Redesigning a minibinder against phage baseplate assembly protein V

The target was phage baseplate assembly protein V from Zooshikella ganghwensis.

Target sequence: MNPDINPFNIEELIRLVKNLIRPGVIRSVDYDRARARVQMDKLTTDWLPWLTTRASHDRSWWAPEAGEQVVVLSPCGELAQGFILPAVYQDKYPAPQQTPEV

Starting binder sequence: SRYDVDALQGIVADFGLSLGLVSSIIEALAALAEAETDPVTREFYRALRRAAIVERRRLRREERRRRRRQ

Here is the predicted structure of the unmutated complex.
């Protein structure tokens, strides 16, 4: 192994980003505790909190649903201390889930 | 030191995220950079945020092209 590798080379950048940003799919939700478990490749997380932004004017709670694609953000690098991020909709982006369920 | 924004954008693109999730990451990285006291880590968050903005722009262009072909 060549020890001349710069710690911010491409392999290290990949490691840093993958430790911070982890995509996944909601597997189960505990609405009473406001926690969810996220499925990733070969593992499922422990119960993690999701973020609700105080920037929302109506203060409506976003709660995840099983099967929803999300990101877990882990600033310390430890998945057990991660937070679930919701998708953010833009003004020009349609709001697709307003279809009536029957 | 400088982070390679083009390389970071490639890594972000490989996640295959929706516009909404990329937008969420952009906002989170701004907050992380503001709170970060270590200058090397703060620069990483800012470079990654710039890469995510480039990826969001790419996704928006693809959406406009798809709509125009219809």
């Amino acid at each position: 192994m060549n020890p001349d590798i710069n710690p911010f080379n491409i392999e290290e950048l990949i490691r840093l980003v993958k430790n911070l940003i982890r995509p996944g799919v909601i597997r189960s939700v505990d609405y009473d505790r406001a926690r969810a478990r996220v499925q990733m490749d070969k593992l499922t997380t422990d119960w993690l909190p999701w973020l609700t932004t105080r920037a929302s004017h109506d203060r409506s709670w976003w709660a995840p649903e099983a099967g929803e694609q999300v990101v877990v953000l882990s600033p310390c690098g430890e998945l057990a201390q991660g937070f679930i991020l919701p998708a953010v909709y833009q003004d020009k982006y349609p709001a697709p889930q307003q279809t009536p369920e029957v | 030191s400088r982070y390679d924004v083009d390389a970071l954008q490639g890594i972000v693109a490989d996640f295959g995220l929706s516009l909404g999730l990329v937008s969420s990451i952009i906002e989170a990285l701004a907050a992380l950079a503001e709170a970060e006291t270590d200058p090397v880590t703060r620069e990483f968050y800012r470079a990654l945020r710039r890469a995510a903005i480039v990826e969001r722009r790419r996704l928006r262009r693809e959406e406009r092209r798809r709509r125009r072909r219809q």

All structures and binding outcomes described here were predicted by computer, and none was measured.

The first round changed Leu17, in the loop between the binder's first two helices, to Thr and gave a far poorer predicted binder than the starting design, which remained the incumbent, or best design so far. Leucine had rested against target Pro23 and Val71, whereas the variant could not be placed reliably. Threonine was probably too short and polar for that hydrophobic patch.

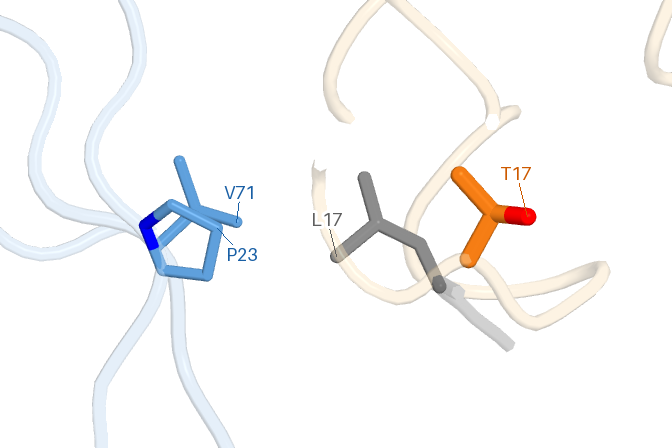
Binder Leu17 to Thr, overlaid on the earlier pose, with the old side chain in gray, the new one in orange and target Pro23 and Val71 in blue. Here and below, any dashes link polar atoms that lie close in one sampled model; some don't hold up in repeat predictions, and the text doesn't count them.

Changing Ala28 to Leu in binder helix 2 also made a much poorer predicted binder. The alanine methyl group had met target Leu85, and with leucine no dependable complex emerged. A close fit there may have left no room for a larger side chain.

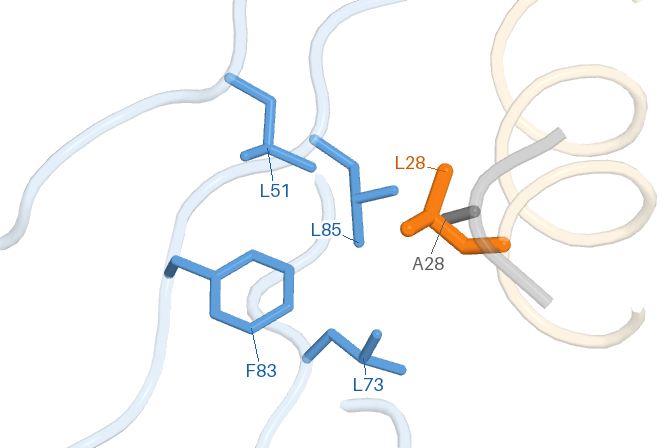
Binder Ala28 to Leu, with target Leu51, Leu73, Phe83 and Leu85.

Back in the binder's loop, Leu17 to Gln was a far poorer predicted binder than the incumbent. Leucine's contacts with target Pro23 and Val71 gave way to an uncertain binding arrangement. Glutamine reaches farther than threonine, so length alone apparently could not make a polar residue suit this surface.

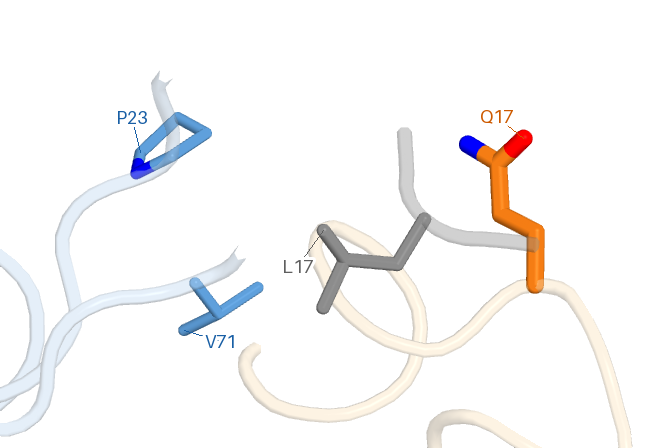
Binder Leu17 to Gln, with target Pro23 and Val71.

With Leu32 changed to Glu in helix 2, the design became a much poorer predicted binder. Leucine had lain against target Leu73 and Pro75, and the variant found no convincing position on the target. Burying a carboxylate among nonpolar groups is costly, which was the likely cause.

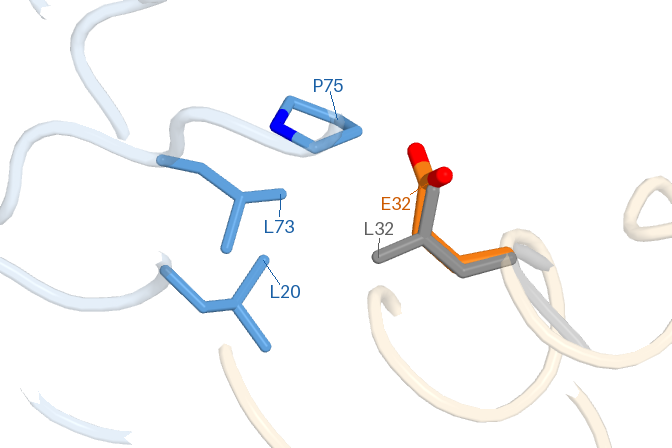
Binder Leu32 to Glu, overlaid on the earlier pose, with target Leu20, Leu73 and Pro75.

A far poorer predicted binder also came from Ser24 to Val in the same helix. The serine had formed a hydrogen bond to the backbone of target Pro86, while the variant's placement was unreliable. Valine has no hydroxyl and adds branched bulk, and either difference could have mattered.

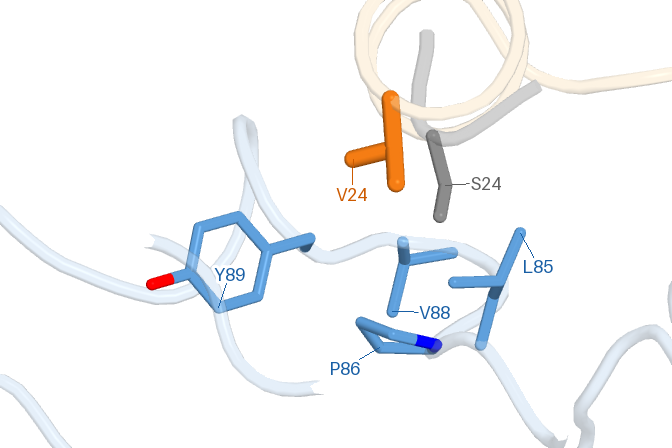
Binder Ser24 to Val, with target Leu85, Pro86, Val88 and Tyr89.

The next round changed binder loop residue Leu17 to Met, producing a much poorer predicted binder. Where leucine had sat against target Pro23 and Val71, methionine only grazed them and target Ile21. Together with threonine and glutamine, this suggested that the site needed leucine's shape as well as its hydrophobicity.

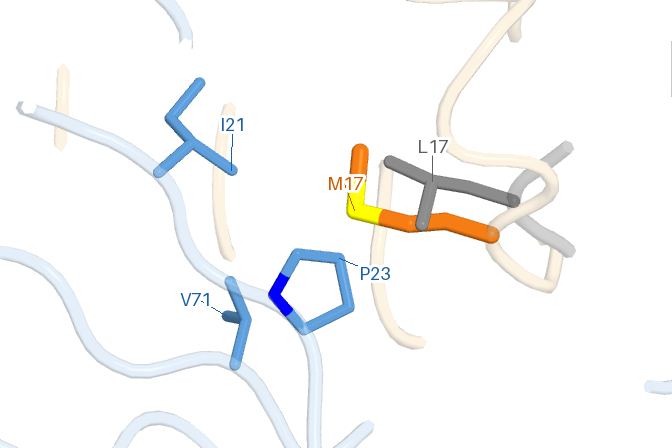
Binder Leu17 to Met, with target Ile21, Pro23 and Val71.

Phe15 to Leu, in binder helix 1, gave a better predicted binder and was carried forward in a new incumbent. Phenylalanine had touched target Val17, Ile21 and Pro23, of which leucine kept only Ile21. Elsewhere, binder Thr41 gained a contact with target Met1, and binder Leu17 lost its contact with target Val71. The smaller side chain may have let the helix settle more comfortably, although the contacts alone did not explain the gain.

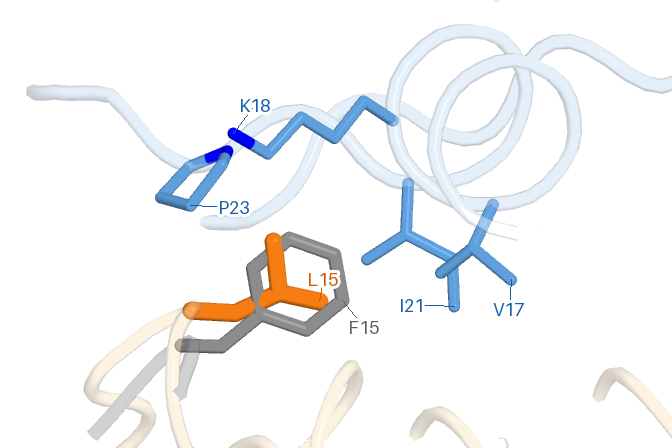
Binder Phe15 to Leu, with target Val17, Lys18, Ile21 and Pro23.

Phe44 to Leu, in binder helix 3, made a poorer predicted binder than the new incumbent and was dropped. The ring had covered target Leu16 and Val17, but leucine held no consistent contact. Binder Leu17 regained target Val71, while binder Leu8 and Thr41 parted from target Leu13 and Met1, respectively. The ring's reach probably helped to seat the binder against the target helix.

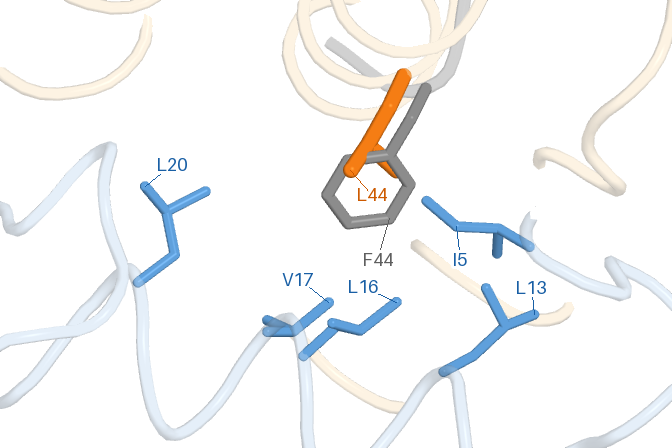
Binder Phe44 to Leu, with target Ile5, Leu13, Leu16, Val17 and Leu20.

Changing Leu15 to Val in helix 1 yielded a far poorer predicted binder, so leucine stayed. It had reached target Ile21, whereas the valine variant had no trustworthy bound structure. Valine is shorter and less suited to helices than either leucine or phenylalanine, so it may have weakened both the contact and the helix.

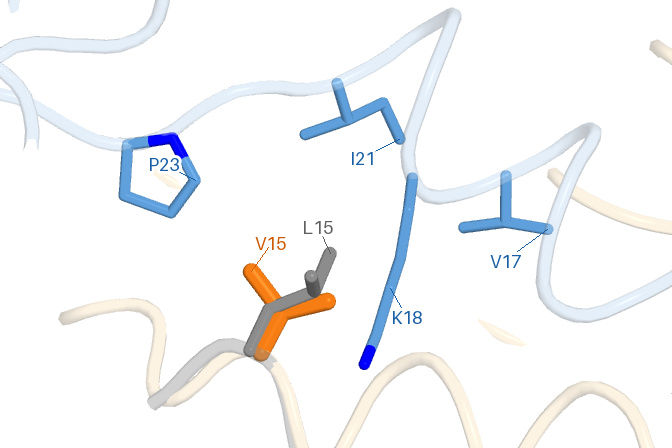
Binder Leu15 to Val, overlaid on the earlier pose, with target Val17, Lys18, Ile21 and Pro23.

The design with Leu48 changed to Lys in helix 3 was a much poorer predicted binder. Leucine had leaned on target Val17, and with lysine the complex became uncertain. As at binder position 32, a charge probably sat badly against a nonpolar surface.

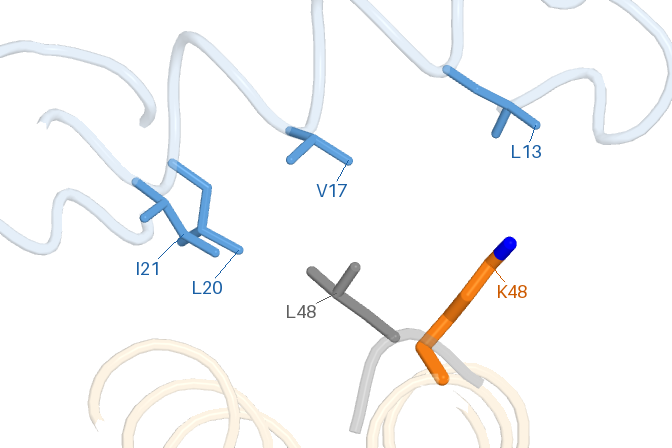
Binder Leu48 to Lys, overlaid on the earlier pose, with target Leu13, Val17, Leu20 and Ile21.

In the binder's N-terminal loop, Tyr3 to Phe produced a better predicted binder, and Phe3 joined Leu15 in the incumbent. Tyrosine had contacted target Ile5, Pro7 and Leu13, while phenylalanine retained just Leu13. Removing the hydroxyl may have suited these nonpolar surroundings, though the narrower set of contacts offered no clear explanation.

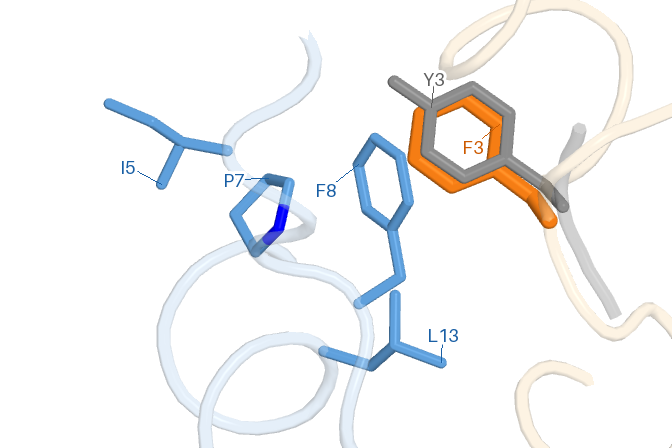
Binder Tyr3 to Phe, with target Ile5, Pro7, Phe8 and Leu13.

Next door in that loop, Arg2 to Met made neither a better nor a poorer predicted binder, and the incumbent stood. Arginine had only brushed target Phe8, while methionine settled against target Pro7. A new contact so near the end of the chain appeared to be worth little.

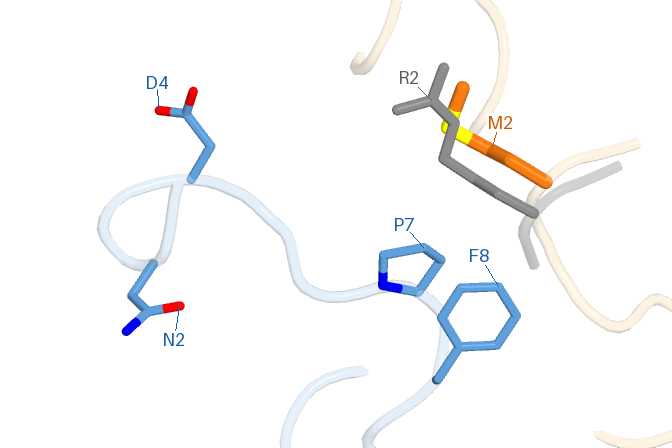
Binder Arg2 to Met, with target Asn2, Asp4, Pro7 and Phe8.

Ile25 to Val in helix 2 gave about as good a predicted binder as the incumbent and was not adopted. Both side chains touched target Ile21 and Val71. Valine kept the branched, nonpolar character, so isoleucine's extra carbon seemed dispensable.

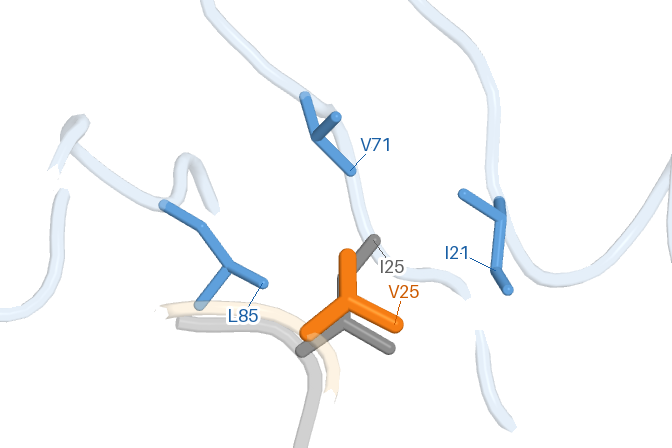
Binder Ile25 to Val, with target Ile21, Val71 and Leu85.

A comparable predicted binder resulted from Arg2 to Glu in the N-terminal loop, and arginine was retained. Glutamate lay against target Pro7, in place of arginine's glancing contact with target Phe8. With positive, neutral and negative residues faring alike, this position probably contributed little.

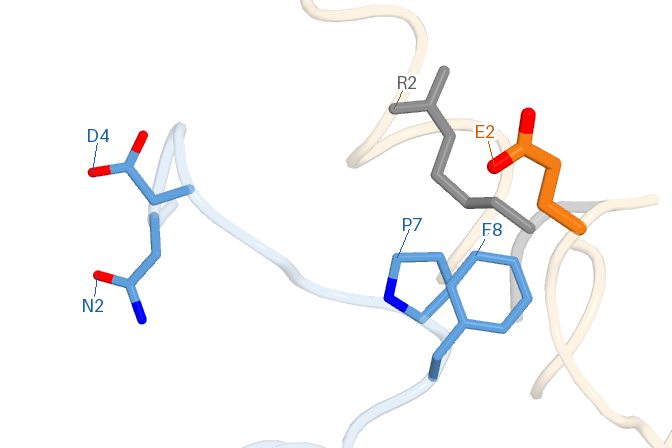
Binder Arg2 to Glu, with target Asn2, Asp4, Pro7 and Phe8.

Changing Phe44 to Ile in helix 3 left a far poorer predicted binder. Isoleucine kept the ring's contact with target Leu16 but lost target Val17. Both aliphatic replacements had now fallen short, suggesting that the broad aromatic ring was what spanned these residues.

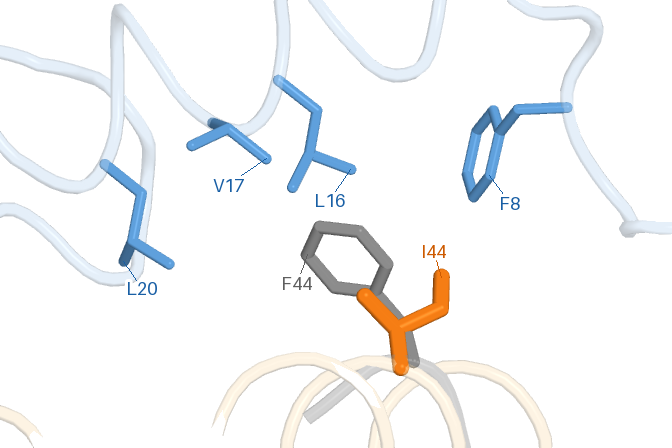
Binder Phe44 to Ile, with target Phe8, Leu16, Val17 and Leu20.

Gly20 to Arg in helix 2 made a much poorer predicted binder and was discarded. The glycine backbone had formed a hydrogen bond with the backbone of target Val88. Arginine lost that bond and instead touched target Ala87 and Tyr89, perhaps because its bulk held the two main chains apart.

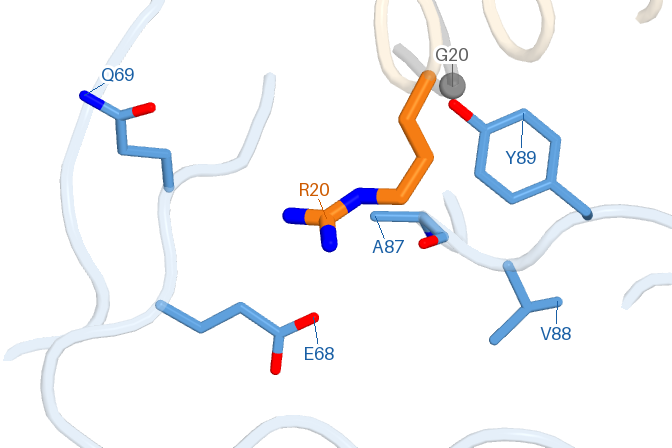
Binder Gly20 to Arg, with target Glu68, Gln69, Ala87, Val88 and Tyr89.

The best design overall carried Phe15 to Leu and Tyr3 to Phe. It was a far better predicted binder than the starting design, and its interface was modelled with confidence.

Final binder sequence: SRFDVDALQGIVADLGLSLGLVSSIIEALAALAEAETDPVTREFYRALRRAAIVERRRLRREERRRRRRQ

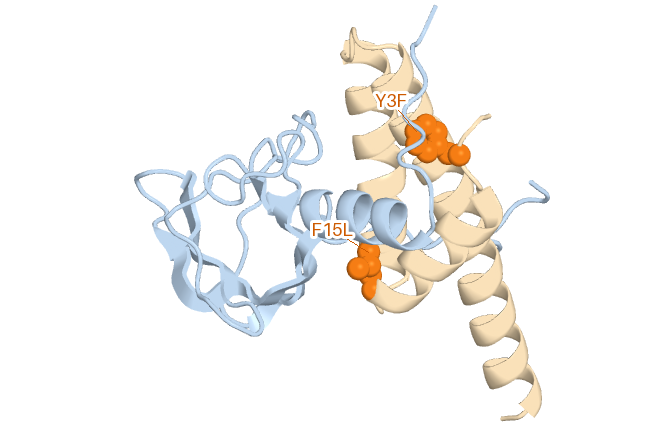
The whole final complex, with the target in pale blue, the binder in pale orange and the side chains that differ from the start as orange spheres.

The predictions favored a largely hydrophobic binder face with closely fitted side chains. Along the target stretch from Leu13 to Ile21, they preferred phenylalanine at binder positions 3 and 44 and leucine at 15 and 48. On the adjoining strands and loops, they favored binder Leu17 against target Pro23, the small binder Ala28 against target Leu85, and binder Leu32 against target Leu73 and Pro75. Binder Gly20 and Ser24 supplied hydrogen bonds to the target backbone at Val88 and Pro86, respectively. Binder Leu8, Ile11, Leu21 and Tyr45 also lined the interface but were never varied.

Binder position 25 accepted isoleucine or valine, and position 2 tolerated either charge. Elsewhere on the binder, the predictions favored avoiding charge at 32 and 48, added bulk at 20 and 28, valine at 15 and 24, loss of the ring at 44, and polar residues or even methionine at 17.